Client: What surface of the target does the binder cover?

Consultant: A mostly helical face of a globin domain-containing protein from Terriglobia, where exposed leucines and aromatic residues lie among charged and polar side chains. The binder rests its first and third helices there. All structures and outcomes here are computed, with each effect judged by a predicted interface score that no experiment has confirmed.

Client: The target sequence is MNSTTTLTLSERQKRLVRESFESIGEYSDSVVLLFYGRLFELAPQVRGLFKIEIREQAVKLLDMLKTVVDALDRFEELRPQLAELGRKHAGYNVQPAYYQVLVTALMWAFGQALGLEFTRETRTAWEALLGAISSVMLEGAATLAG

The starting design, an 81-residue minibinder and our first reference, is MSIYIQLLKLTLKFFKKELKKASKDIKKEIKKWIKYYKKKLKKAKKEDLSEEEDRKLMKDLIKTFRKNLYQLRKMERREKR

In silico complex, binder last:
């Protein structure tokens, strides 16, 4: 049912995402630390999926987020790239349920790193964005038989 | 490579960057935190941590890091006034 999820953010939500991501960039090392700490607390079983160093994984995550944030007005142009990323993660046995755990951990990390700046409205915008990203990635995983 | 050790290295990287841009009073506090994390890292490198020990130490690290981050932000806000 979520294979056709479309990103719908208001102009205000896009601004909140862009501004908070700029702040996240200033605290990127702390966000990474908090994210992985929370992720492994919530889902210890995913520790085995991280074959490379956490710093290397974090760079890839932050680079993907930057790409998406820079293209909020043209999210559909990123759909093929995100679907391919989802296919690669499925090849590493990343389960669909782990996307929700990842979003939960990331939202917690943003809140801890940004404090009062990470308002409920900002979190809602990020959850919509991350939901769309994970939906597209799962669509890519579903086409792995090709 | 222990995930705890990797997170300790990230913690040190973060505070070393903050140290370079901090005021004299904030630098003093960050130096104390760096000394603490360096000591933890040295101890952890000497031990073969089980996954359970790694997880417990990681949980403690995150709690300490959150506390220090909160203190850092509080000091920074005070200086902006």
């Amino acid at each position: 049912m979520n294979s056709t999820t479309t990103l719908t953010l208001s102009e205000r939500q896009k601004r909140l995402v862009r501004e908070s991501f700029e702040s996240i960039g200033e605290y990127s090392d702390s966000v990474v630390l908090l994210f992985y700490g929370r992720l492994f607390e919530l889902a210890p079983q995913v520790r085995g999926l991280f074959k490379i160093e956490i710093r290397e994984q974090a760079v890839k995550l932050l680079d993907m987020l930057k790409t998406v944030v820079d293209a909020l007005d043209r999210f559909e142009e990123l759909r093929p790239q995100l679907a391919e990323l989802g296919r690669k993660h499925a090849g590493y046995n990343v389960q669909p349920a782990y996307y929700q755990v990842l979003v939960t951990a990331l939202m917690w990390a943003f809140g801890q790193a940004l404090g009062l700046e990470f308002t409920r409205e900002t979190r809602t915008a990020w959850e919509a964005l991350l939901g769309a990203i994970s939906s597209v990635m799962l669509e890519g995983a579903a086409t792995l038989a090709g | 490579m222990s995930i705890y050790i990797q997170l300790l290295k990230l913690t040190l990287k973060f505070f070393k960057k903050e140290l370079k841009k901090a005021s004299k009073d904030i630098k003093k506090e960050i130096k104390k935190w760096i000394k603490y994390y360096k000591k933890k890292l040295k101890k952890a490198k000497k031990e073969d941590l089980s996954e359970e020990e790694d997880r417990k130490l990681m949980k403690d690290l995150i709690k300490t890091f959150r506390k220090n981050l909160y203190q850092l932000r509080k000091m920074e806000r005070r200086e902006k006034r």

What does the binder variant Q6M/L69I/E76D do?

Consultant: It is far inferior by the score. In the reference, Q6 lies against target I54 and hydrogen-bonds to its backbone, L69 only grazes the target, and E76 makes no lasting contact. The variant has no reliable placement. Methionine cannot make glutamine's bond, a plausible cause, though the three mutations are not separated.

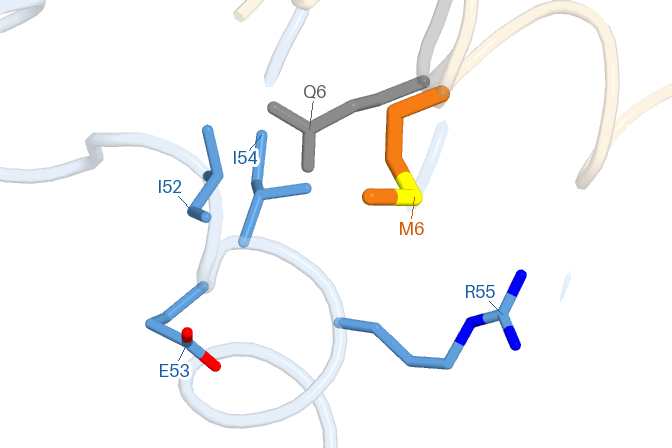
Q6M beside target E53, I54 and R55, with the old side chain gray, the new one orange and target residues blue. Here and below, any dashes link polar atoms that lie close in one sampled model; the description keeps to bonds found in a majority of the models.

Client: And F65W alone?

Consultant: By the score, it falls far below the reference. Binder F65, on the third helix, sits against target S30, L33 and L34. With tryptophan the complex cannot be modelled with confidence, which suggests the double ring is too bulky for that spot.

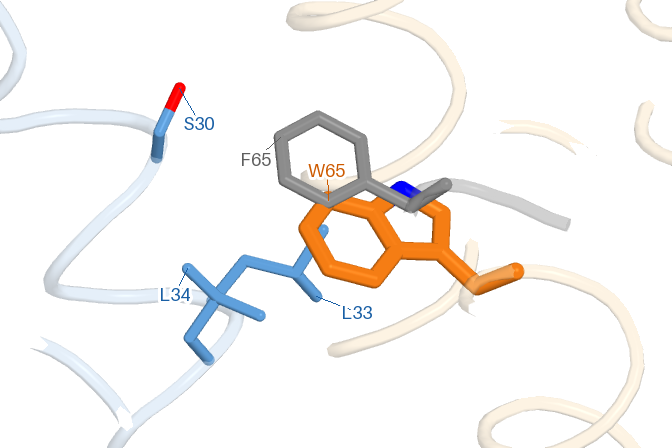
F65W with target S30, L33 and L34.

Client: How about Q6R/K13H/I62F?

Consultant: Far inferior again, with no dependable binding geometry. The variant replaces the glutamine bonded to target I54, the lysine forming a salt bridge with target D29, and the isoleucine lying over target L33 and G37. Phenylalanine may crowd that close approach to glycine, but any of the three could be responsible.

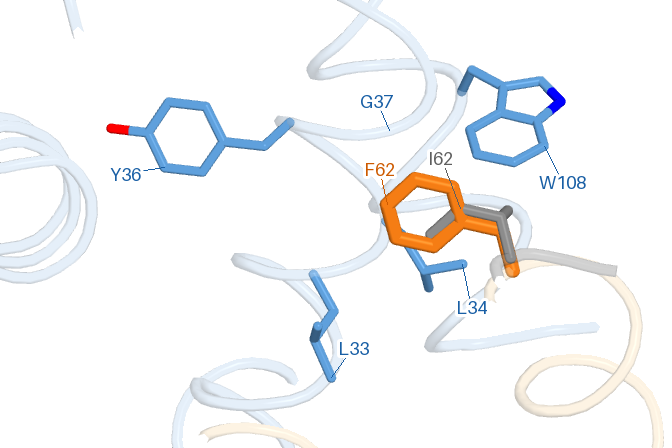
I62F among target L33, L34, Y36, G37 and W108.

Client: What happens with I3Q/R55Q?

Consultant: The score rates it superior, so it becomes the reference. Binder I3 offers only nonpolar contact to target F40, R47 and I54. Q3 still touches F40 and I54, and hydrogen-bonds to R47's side chain and backbone. Binder R55 hardly reaches target P44 and R47, whereas Q55 meets P44 and bonds to R47 and the F40 backbone. The backbone of binder E51 also gains a bond to R47. Neutral amides, which both donate and accept hydrogen bonds, seem to suit the surroundings of this arginine.

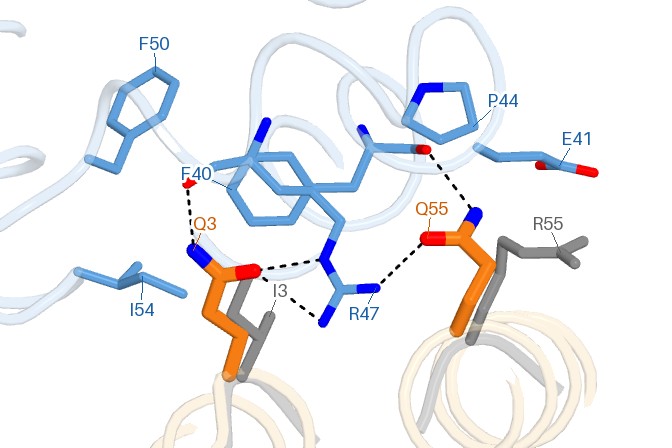
I3Q/R55Q around target F40, P44, R47 and I54.

Client: What does Q3M do from there?

Consultant: It scores as inferior. Methionine keeps the contacts with target F40 and I54 but loses glutamine's hydrogen bonds to R47, and binder E51 loses its bond there too. As the only mutation, it supports the inference that position 3 contributes through its amide, beyond simply filling space.

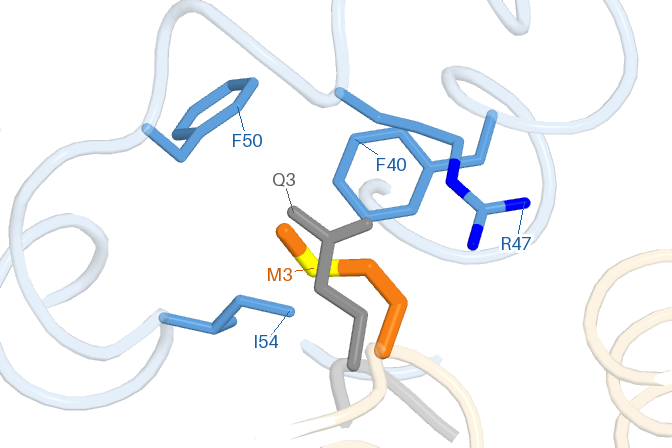
Q3M near target F40, R47 and I54.

Client: And Q3W/L7Q?

Consultant: This pair is inferior by a wide margin, and its position on the target is uncertain. Tryptophan removes the amide that bonds to target R47, while glutamine puts a polar group where binder L7 meets target L33 and I54. Both look like mismatches, though their shares are unknown.

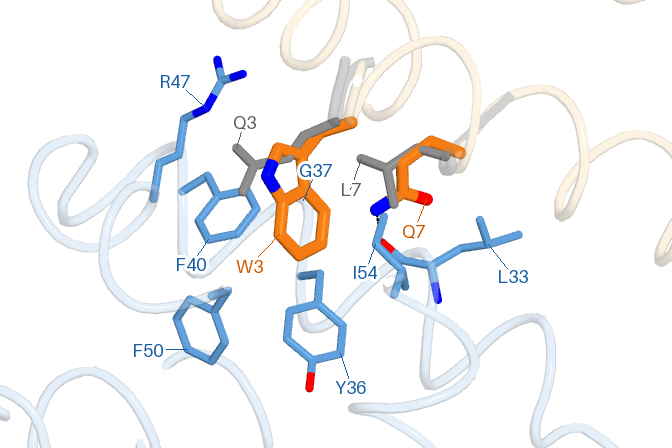
Q3W/L7Q with target L33, F40, R47 and I54.

Client: What about R66I?

Consultant: The score puts it far below the reference. Binder R66 lies along target W108 and hydrogen-bonds to Q112. Isoleucine is shorter, branched and has no polar tip, so it probably cannot do both jobs. No convincing complex emerges.

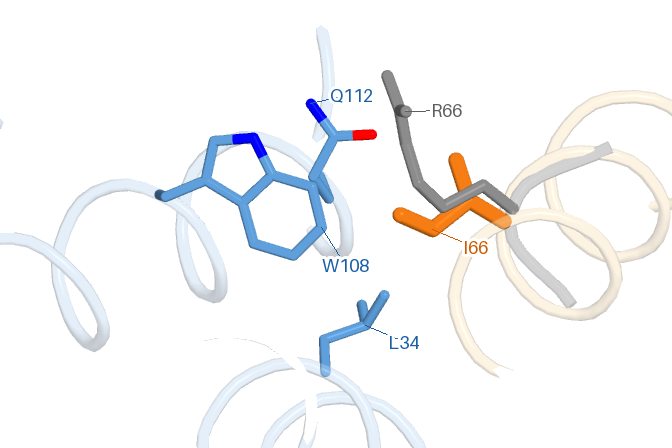
R66I laid onto the earlier design's pose, near target L34, W108 and Q112.

Client: How does K13S/K59R/R73K fare?

Consultant: It is superior by the score and takes over as the reference. S13 replaces the salt bridge to target D29 with a hydrogen bond. R59 rests against target E41, which K59 only brushes. K73 keeps arginine's bond to the target A113 backbone but drops the one to Q112. Binder L10 and I62 also gain contact with target L33 and L34, respectively. The helices may settle more snugly, but no single mutation can take the credit.

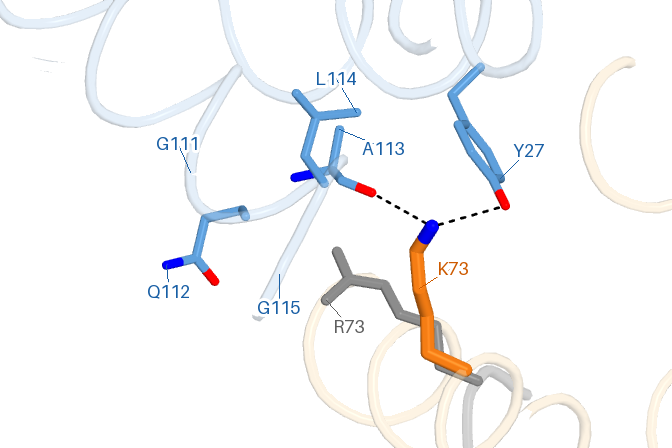
R73K beside target Y27, Q112, A113 and L114.

Client: And S13W/K73F?

Consultant: That variant ranks as far inferior, without a trustworthy pose. Binder S13 bonds to target D29 and K73 to the A113 backbone. Large aromatic rings at both sites probably disrupt these polar contacts, although either mutation might suffice.

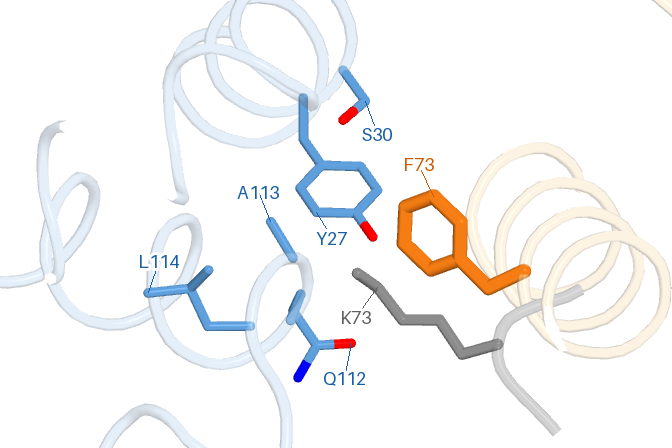
K73F near target Y27, A113 and L114.

Client: What comes of F65K/R77M?

Consultant: A far inferior score, and no clear way for the binder to sit. Binder R77 has no consistent target contact, so suspicion falls on F65K, which swaps the ring against target L33 and L34 for a flexible, charged chain. That remains an inference, since the two change together.

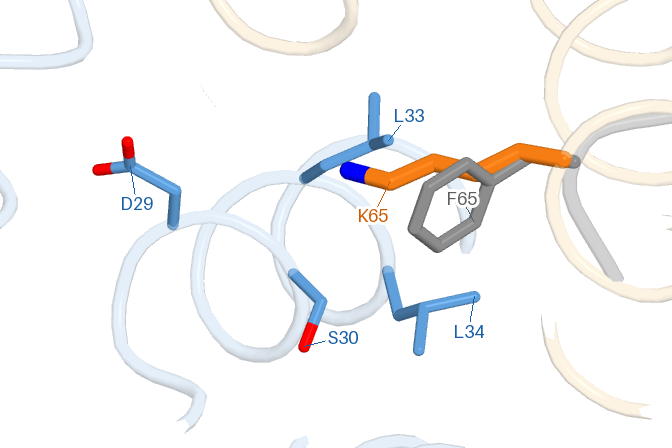
F65K laid onto the earlier design's pose, with target S30, L33 and L34.

Client: And F65H?

Consultant: Histidine is superior by the score, and this variant is now the reference. H65 keeps phenylalanine's contacts with target S30, L33 and L34 and adds a hydrogen bond to S30. Nearby, binder L61 gains contact with L33 and R66 with L34, though binder Q55 leaves target P44. A compact ring with polar nitrogens apparently fits a site where serine adjoins leucines.

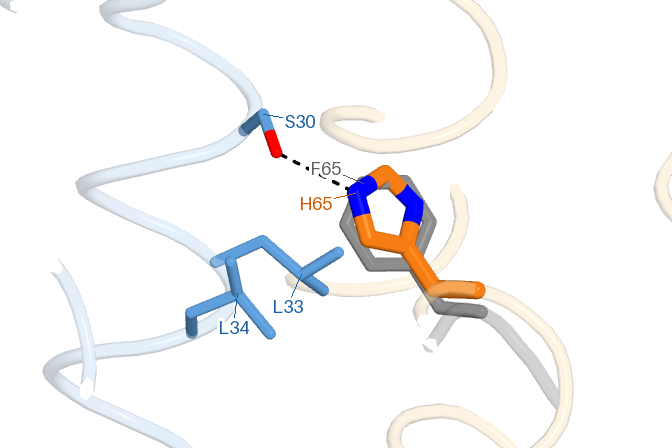
F65H against target S30, L33 and L34.

Client: What does Q55W/H65S give?

Consultant: It is far inferior by the score, and the prediction finds no firm placement. Tryptophan removes the binder amide bonded to target R47 and the F40 backbone. Serine could still hydrogen-bond, but offers little to cover target L33 and L34 as H65 does. Either loss could matter.

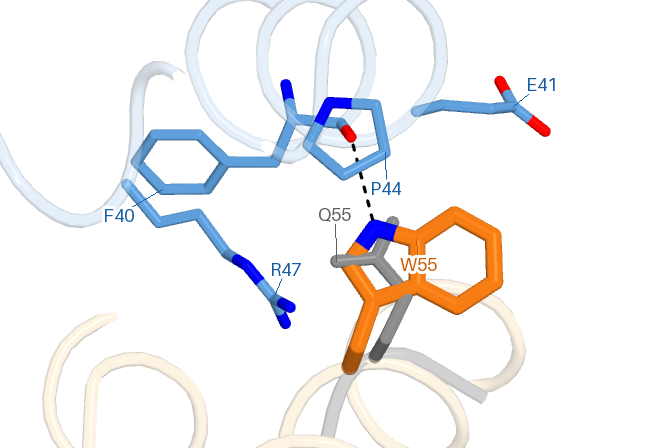
Q55W beside target F40, P44 and R47.

Client: How about Q6V?

Consultant: The score marks it inferior. Valine still touches target I54 but cannot bond to its backbone as Q6 does. Binder Q3 also loses its bonds to target R47, and Q55 its bond to the F40 backbone. Q6 therefore seems to steady the neighbouring polar network, which fits the poor showing of the variants containing Q6M or Q6R.

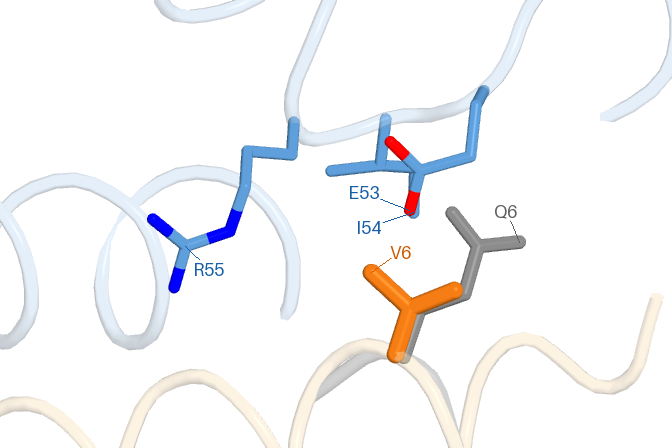
Q6V near target E53, I54 and R55.

Client: And E51D/R59E?

Consultant: The two designs are about level by the score, so the reference stays. Binder position 51 bonds to target R47 through its backbone, which aspartate preserves. E59 touches target E41 as R59 does, despite the reversed charge, suggesting that charge pairing matters little there.

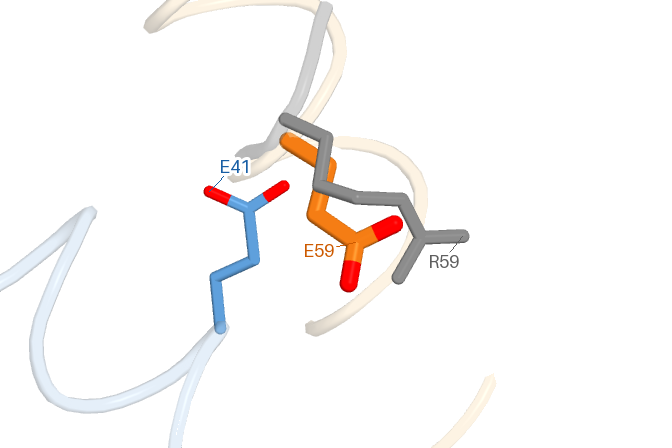
R59E next to target E41.

Client: What about L7I/F14A?

Consultant: It comes out inferior. Binder I7 retains leucine's contacts with target L33 and I54, but A14 gives up the ring's contacts with target Y27 and S30 and touches D29 instead. Binder Q55 also loses its hydrogen bonds. The missing ring is a plausible cause, though isoleucine's different branching could shift the helix too.

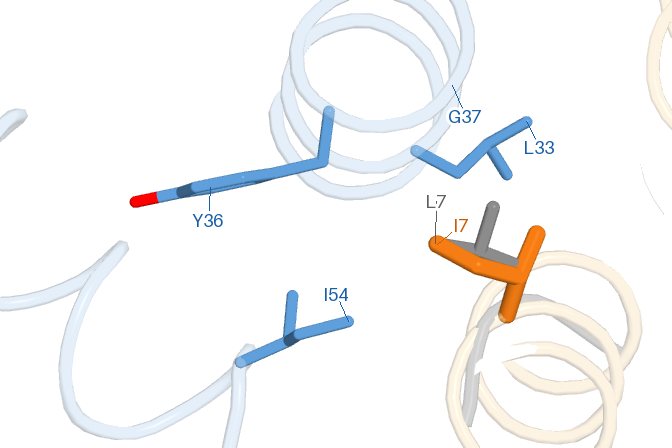
L7I with target L33, Y36, G37 and I54.

Client: And L10H/I62W/R66L?

Consultant: By the score it is far inferior, although a complex still forms in the prediction. Binder H10 bonds to target D29 but loses leucine's contact with L33. W62 also leaves L33 and reaches target E41. L66 keeps arginine's neighbours without the bond to target Q112, and binder Q55's bonds disappear. Uncovering L33 and losing polar anchors probably outweigh the new contacts, though no mutation is isolated.

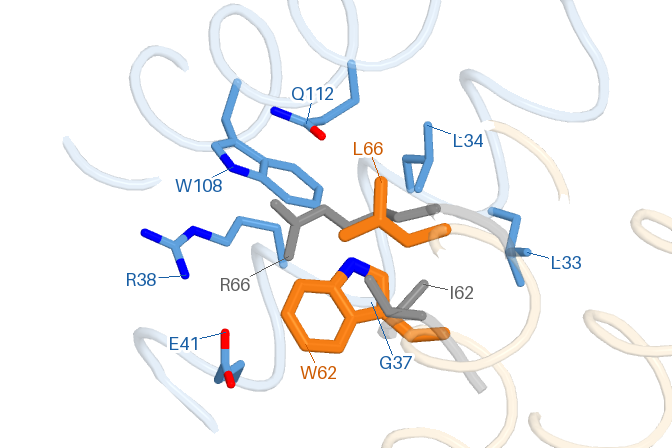
I62W/R66L among target L33, L34, G37, E41, W108 and Q112.

Client: Which design is best overall?

Consultant: The one carrying I3Q/K13S/R55Q/K59R/F65H/R73K. It is far superior to the start by the score, with a confidently predicted interface.

Its sequence is MSQYIQLLKLTLSFFKKELKKASKDIKKEIKKWIKYYKKKLKKAKKEDLSEEEDQKLMRDLIKTHRKNLYQLKKMERREKR

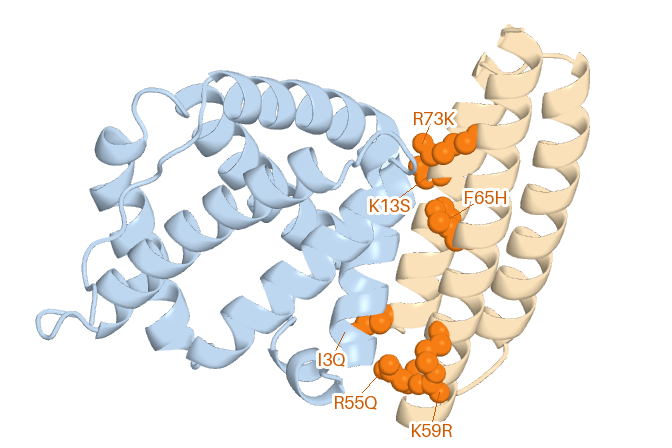
The whole final complex, with the target pale blue, the binder pale orange and side chains that differ from the start as orange spheres.

Client: So what does this target want from a binder?

Consultant: The predictions favor a nonpolar centre ringed by hydrogen bonds. Binder L7, L10, L61 and I62 cover target L33 and its neighbours, while F14 meets Y27 and S30. At binder position 65 they favor a compact ring, preferably histidine, that lies against the target's leucines and bonds to S30.

At one end, they favor glutamines at binder positions 3, 6 and 55, engaging target R47 and the backbones of I54 and F40, with binder D54 pairing with R47. At the other, they favor R66 reaching across target W108 to Q112, and K73 bonding to the A113 backbone. Binder S13 and K17 serve target D29, while positions 51 and 59 appear tolerant.

They argue against nonpolar replacements for Q3, Q6 or R66, and against tryptophan at 65. Bulky rings at other contact positions and lysine or serine at 65 also look unfavorable, though that evidence comes only from combined mutations.